Interviewer: The target is the Actinomycetes PhnB protein: MRARRRVPPGAAGRHRPAPPPEEARMSVRLNPYLHFESTGREALEFYRSVLGGELQIMTFGDMGAEGPVPPPEGVMHGYLETPDGFVLMASDGEPGREAGAPTGISVSLSGDDPGKLGGWFTALAEGGTIDVPFEKQMWGDLFGQVTDRFGVRWLGNAADPQA

The starting nanobody, numbered sequentially, is: QVQLQESGGGLVQPGGSLRLSCSASGSGFIILAIGWYRQALGKQRELVANIDFNYFKIYIDSVKGRFTISRDNAKNMVYLQMNSLKPEDTAVYFCNAFAMSAERPSELYAYWGQGTQVTVSS

Structure prediction before any mutation:
Amino acid sequence: MRARRRVPPGAAGRHRPAPPPEEARMSVRLNPYLHFESTGREALEFYRSVLGGELQIMTFGDMGAEGPVPPPEGVMHGYLETPDGFVLMASDGEPGREAGAPTGISVSLSGDDPGKLGGWFTALAEGGTIDVPFEKQMWGDLFGQVTDRFGVRWLGNAADPQA
Amino acid sequence: QVQLQESGGGLVQPGGSLRLSCSASGSGFIILAIGWYRQALGKQRELVANIDFNYFKIYIDSVKGRFTISRDNAKNMVYLQMNSLKPEDTAVYFCNAFAMSAERPSELYAYWGQGTQVTVSS
Repeated sequence: MRARRRVPPGAAGRHRPAPPPEEARMSVRLNPYLHFESTGREALEFYRSVLGGELQIMTFGDMGAEGPVPPPEGVMHGYLETPDGFVLMASDGEPGREAGAPTGISVSLSGDDPGKLGGWFTALAEGGTIDVPFEKQMWGDLFGQVTDRFGVRWLGNAADPQA
Repeated sequence: QVQLQESGGGLVQPGGSLRLSCSASGSGFIILAIGWYRQALGKQRELVANIDFNYFKIYIDSVKGRFTISRDNAKNMVYLQMNSLKPEDTAVYFCNAFAMSAERPSELYAYWGQGTQVTVSS
């Protein structure tokens, strides 16, 4: 497979009085990278079922693994991009073979559409544990916390337009 | 784009050792896995070893225990230490990388070096 060539930036500073000097910047991204012992595909498929979007998975078998370590079906790299522009990435089997979901981190979903966030929260809670129910708080927002069935912790916060 | 350059091939007697090196350079990509394939005369290119960004290593069975892949991030280098070489290891060895575009992370690309010859003479 050949590398894709980028189109060069357009010309700036044509003959005009005072063009802005802004150069094109490389984009930056921030997204969760989730590590699973063996359930990375199932987790990513679950998150796609909740959040929607496009899921791409490269397995250890795609890299030539024949098993049993690493299992060929294991996720070497998975990528989910949702219609809302969220990105989740994941893999099976991290260095040191740490088990379980990360601790001390929650993935936060927030916005101003209580119906949408409530729907996402309810769906993420399927088979998991609701730590704080998604309900109106004293400050006016709807807020909840859930640990999903794969052990990933989520926060939901929705601005309530009635507040 | 990613550019890969191999070195360290050569002629060696059976039972000998060689160390292959691959330098990786480029911007705008995240290297997810990098490693080595080989192609013997008249045969298809085959995986030898890969190391991913989490340092997980994959070897084909015929080289396990004899070959070791390693990575030096400070030098942007990947190495294949090849011990106990056999005539069957004679091939052109290619460095290969799987990379994710920073701009379009859903797209994965494969990059290849030009190859370095390893010959294990009988």

Designer: Every structure and binding effect here is computed, not measured.

Interviewer: Binder Phe56 in CDR2 rests against target Phe60 and Pro70, while Glu103 in CDR3 makes a backbone hydrogen bond to target Arg29. Tell me if Phe56Glu/Glu103Tyr compromises binding.

Designer: Yes, predicted binding is compromised, and no reliable pose emerges. A carboxylate may suit that nonpolar patch poorly, but either swap could be responsible.

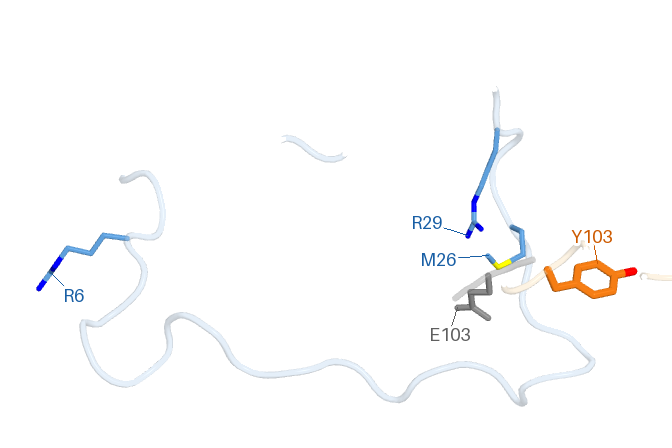
Glu103Tyr near target Arg6, Met26 and Arg29, with the old side chain gray, the new one orange and target residues blue. Each close-up shows one of several predicted models, with close polar atoms joined by dashes; a bond that most other predictions lack is treated as absent in the text.

Interviewer: Leu32 in CDR1 touches target His77, and Tyr109 in CDR3 has no consistent partner. Give me a call on Leu32Ile/Tyr109Phe: keep, cut, or indifferent?

Designer: Cut; modelled binding worsens and the placement becomes uncertain. Isoleucine branches nearer the backbone and might fit awkwardly, though these contacts don't establish a cause.

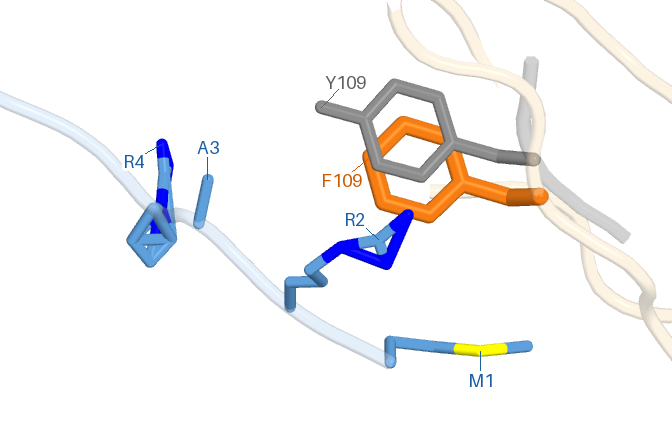
Tyr109Phe near target Met1, Arg2, Ala3 and Arg4.

Interviewer: I'm deciding whether to order Phe56Trp/Tyr109Leu, changing the ring against target Phe60 and Pro70 and that unpartnered tyrosine. Better or worse than the template, our best so far?

Designer: Neither, it's predicted to be about the same, so the template stays. In a shifted pose, tryptophan keeps both partners and reaches target Asp92 through Pro95, while Leu109 finds nothing lasting. Touching more surface needn't mean gaining affinity.

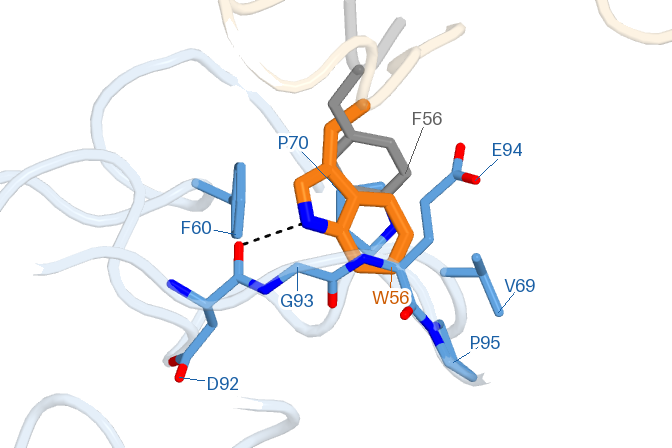
Phe56Trp with target Phe60, Pro70 and Asp92 through Pro95.

Interviewer: Phe56Tyr/Glu107Tyr alters that same ring and a CDR3 glutamate with no regular contact. What's the binding verdict?

Designer: Unfavorable: weaker predicted binding, without a dependable pose. Burying the added hydroxyl at 56 could be costly, but Tyr107 might equally be the problem.

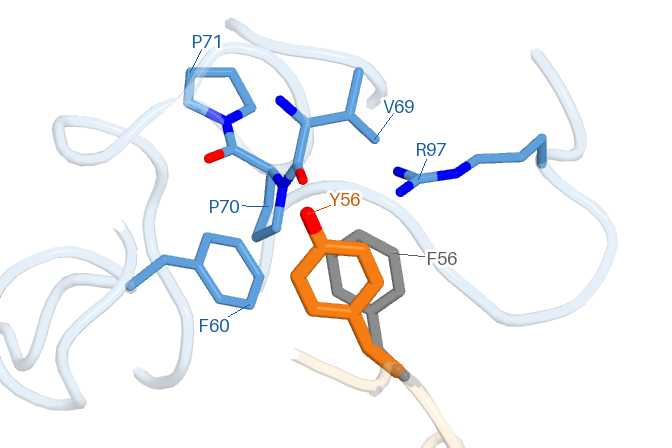
Phe56Tyr overlaid on the earlier pose, near target Phe60, Val69 and Pro70.

Interviewer: Asn50 in CDR2 lies against target Met63. Tell me if Asn50Glu compromises binding.

Designer: Yes, in the model it does, leaving the docking unresolved. This swap stands alone, and a longer, charged side chain probably pays to shed water beside a methionine that cannot offset its charge.

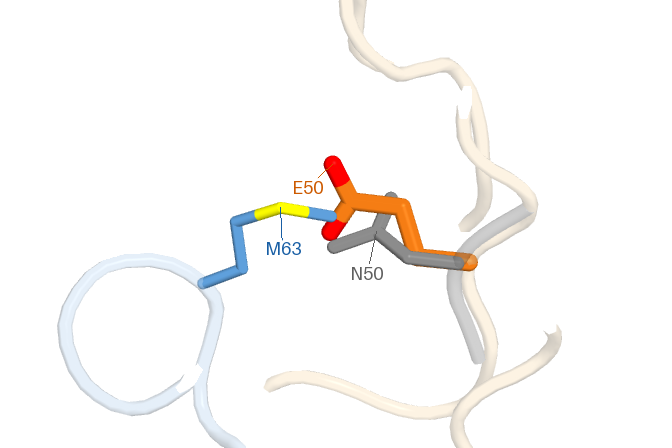
Asn50Glu overlaid on the earlier pose, beside target Met63.

Interviewer: In CDR3, Pro105 touches target Arg29 and Tyr79, and Ser106 also meets Tyr79. Keep, cut, or indifferent on Pro105Ser/Ser106Leu?

Designer: Cut; computed binding worsens, with no trustworthy placement. Losing proline may loosen the loop, or leucine may crowd the space serine occupied.

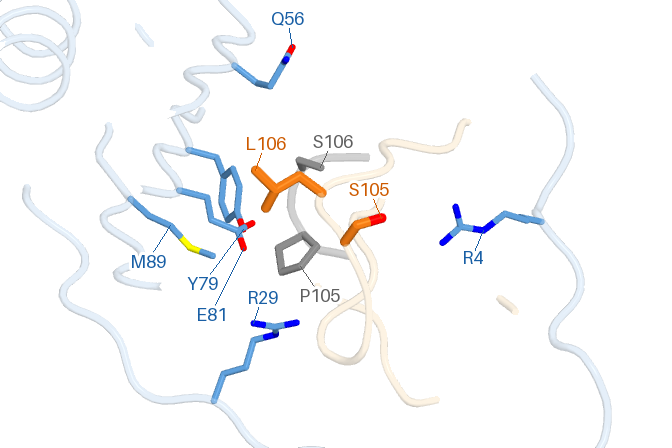
Pro105Ser/Ser106Leu overlaid on the earlier pose, near target Arg29, Tyr79 and Met89.

Interviewer: Arg104Tyr/Ser106Tyr replaces a CDR3 arginine lacking a stable partner and that serine beside target Tyr79. Would I be ordering a better or worse binder?

Designer: Worse; binding is expected to drop, and the pose is again uncertain. Both larger replacements at 106 fit the idea of limited room, although neither comes alone.

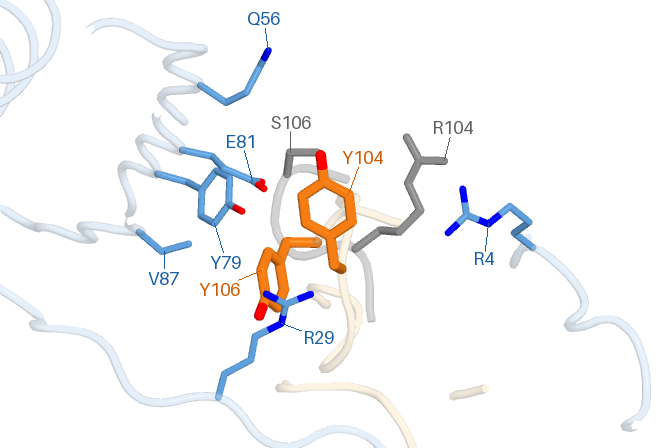
Arg104Tyr/Ser106Tyr overlaid on the earlier pose, near target Arg29, Tyr79 and Glu81.

Interviewer: Ala102 in CDR3 only grazes target Arg29, which Glu103 bonds to through the backbone. What's the verdict on Ala102Val/Glu103Arg?

Designer: Favorable: much stronger predicted binding, making this the template. Both positions now form backbone hydrogen bonds to Arg29, and Arg103 also touches target Glu23 and bonds to its backbone. The binder shifts, bringing its Phe98 against target Met76 while its Ala33 leaves target Met63. Valine may favor an extended backbone suited to that strand, and removing a negative charge near Glu23 may help. I can't divide the credit.

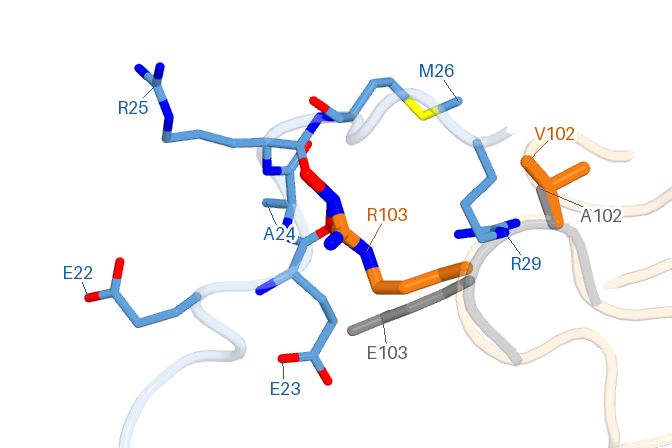
Ala102Val/Glu103Arg, with the old binder overlaid on the new pose, near target Glu23, Met26 and Arg29.

Interviewer: In CDR3, Phe98 now sits among target Met58, Met63 and Met76, and Leu108 touches Met58. Does Phe98His/Leu108Phe compromise binding?

Designer: Yes, severely, by the prediction. The pose moves and His98 retains only Met58, although Phe108 adds target Gln56 and His77. A smaller, polar ring probably suits the methionine cluster less well, though Phe108 could also disturb the fit.

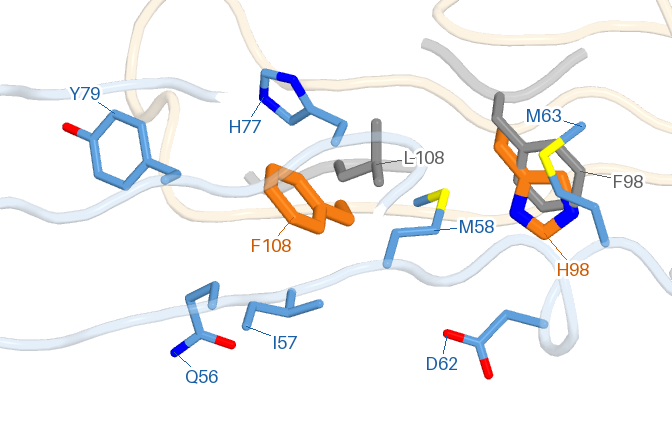
Phe98His/Leu108Phe near target Gln56, Met58, Met63 and His77.

Interviewer: Val102Asn/Arg103Tyr changes the pair bonded to target Arg29, including the arginine reaching target Glu23. Keep, cut, or indifferent?

Designer: Cut; modelled binding worsens sharply. In the altered pose, Asn102 keeps its backbone bond and touches target Met26. Tyr103 still meets Glu23 but loses the hydrogen bonds to both it and Arg29. The pair may hold the backbone in a less suitable shape.

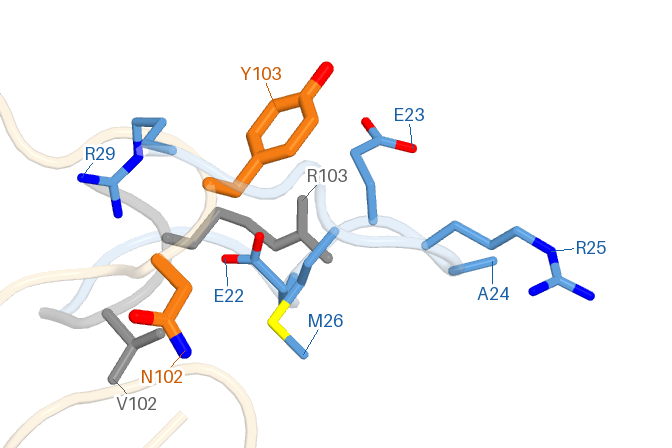
Val102Asn/Arg103Tyr near target Glu23, Met26 and Arg29.

Interviewer: Suppose I order Leu32Met/Phe98Val, changing the leucine against target His77 and the ring among the methionines. Better or worse?

Designer: Far worse, computationally. Met32 keeps His77, but Val98 holds only target Met58 and Met63. As the binder moves, its Ala33 also loses target Met76, and its framework Tyr37 loses a hydrogen bond to Met63's backbone. Both smaller residues at 98 lose Met76, suggesting that phenylalanine's reach matters, though each has a companion swap.

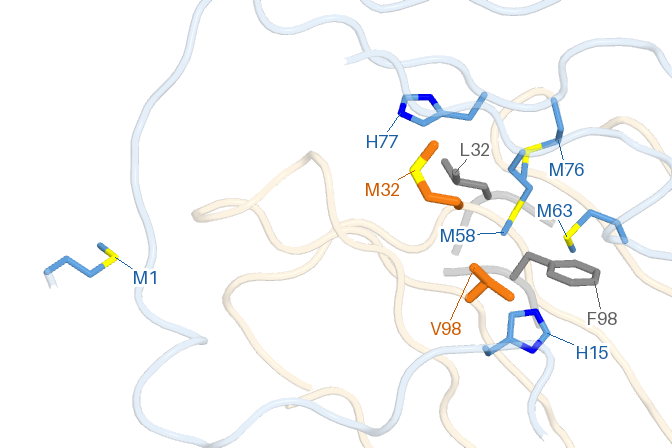
Leu32Met/Phe98Val near target Met58, Met63, Met76 and His77.

Interviewer: Phe56 currently touches target Phe60, Pro70 and Glu94, while Arg103 bonds to target Glu23 and Arg29. What's the verdict on Phe56Leu/Arg103Val?

Designer: Favorable: stronger predicted binding, so both carry forward. The pose adjusts, with Leu56 against Phe60 and Glu94, and Val103 against target Pro19 and Arg25 instead of its former partners. Leucine preserves nonpolar character, which may be enough at 56, but the contacts don't clearly explain the gain.

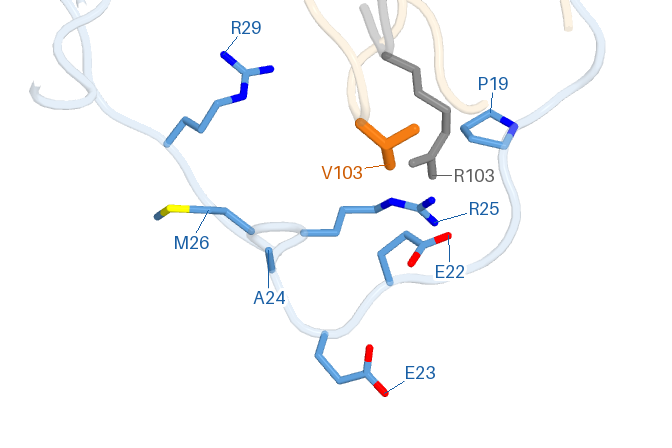
Arg103Val near target Pro19, Glu23, Arg25 and Arg29.

Interviewer: Phe53 in CDR2 leans against target Tyr33. Tell me if Phe53Gln compromises binding.

Designer: It doesn't; it strengthens it in the model, giving a new template. Gln53 keeps the contact and adds a hydrogen bond to Tyr33. With the pose shifting, binder Asn54 also bonds to target Ser91. This single swap suggests that the site rewards an amide, which can bond where a phenyl ring cannot.

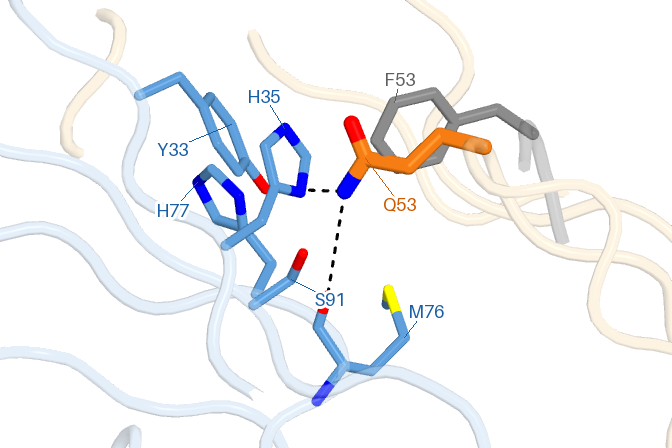
Phe53Gln near target Tyr33, His35 and Ser91.

Interviewer: In this template, Val103 makes a backbone hydrogen bond to target Arg29. Keep, cut, or indifferent on Val103Arg?

Designer: Indifferent; predicted binding is flat, and valine stays. Arginine only brushes target Glu23 and Met26. Its positive charge apparently offers no advantage here, and valine alone may not explain the earlier Phe56Leu/Arg103Val gain.

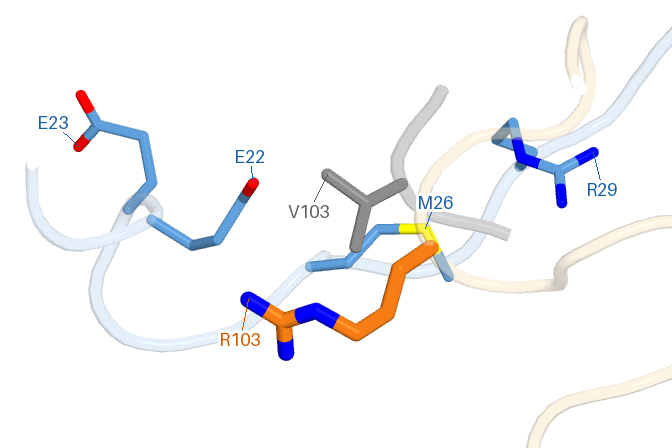
Val103Arg near target Glu23, Met26 and Arg29.

Interviewer: I'm weighing an order for Phe29Leu/Pro105Leu. Binder Phe29 in CDR1 has no persistent contact, and Pro105 touches target Arg29 and Tyr79. Better or worse?

Designer: Worse; computed binding drops. Leu29 remains unpartnered, Leu105 keeps both contacts and adds target Met89, and binder Met100 gains target His77. Those additions don't explain a loss. Proline's rigidity may matter, or Phe29 may support CDR1 internally.

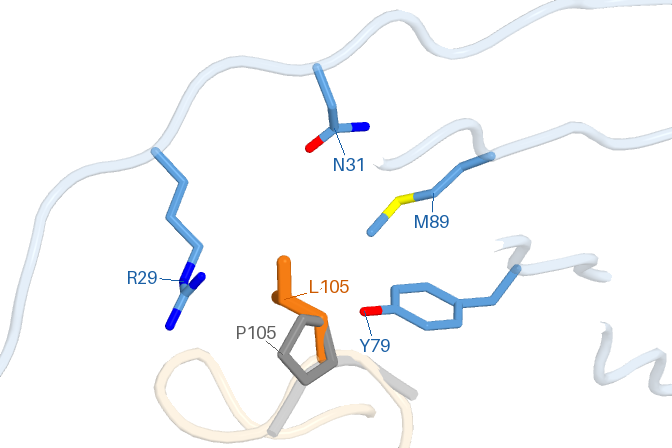
Pro105Leu near target Arg29, Tyr79 and Met89.

Interviewer: Which design comes out best overall?

Designer: The one carrying Phe53Gln/Phe56Leu/Ala102Val/Glu103Val. It has a confidently modelled interface and is predicted to bind far better than the start: QVQLQESGGGLVQPGGSLRLSCSASGSGFIILAIGWYRQALGKQRELVANIDQNYLKIYIDSVKGRFTISRDNAKNMVYLQMNSLKPEDTAVYFCNAFAMSVVRPSELYAYWGQGTQVTVSS

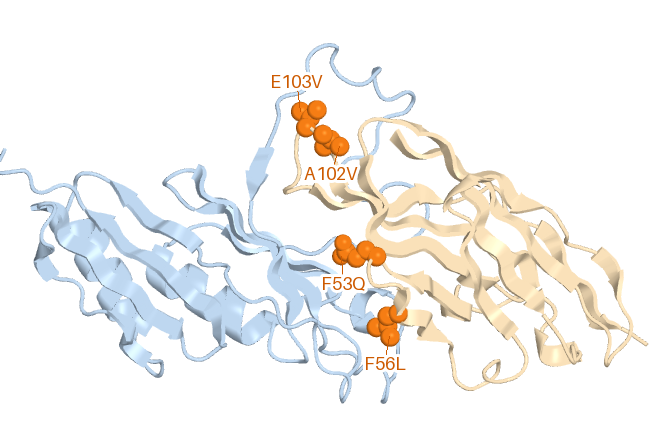
The whole final complex, with the target pale blue, the binder pale orange and side chains differing from the start as orange spheres.

Interviewer: What does this target want from a binder?

Designer: The predictions favor nonpolar coverage with well-placed hydrogen bonds. Binder Phe98 and Leu108 cover target Met58, with Phe98 also meeting Met63, while Leu32 and Ala33 cover target Met76. Binder Leu56 and Ile58 supply hydrophobic surface against target Phe60 and Pro70.

On the polar side, they favor glutamine at 53 for target Tyr33, supported by binder Asn54 bonding to target Ser91 and binder Tyr37 to target Met63's backbone. Valine at 102 and valine or arginine at 103 suit the stretch along target Arg29, where the final design's bonds run through the backbone. Binder Pro105 and a small Ser106 suit target Tyr79.

The clearest thing to avoid is glutamate at 50. Paired swaps also caution against shrinking 98, enlarging 106, replacing Pro105, or putting glutamate or tyrosine at 56 or tyrosine at 103. Extra contacts alone are no guarantee of better predicted binding.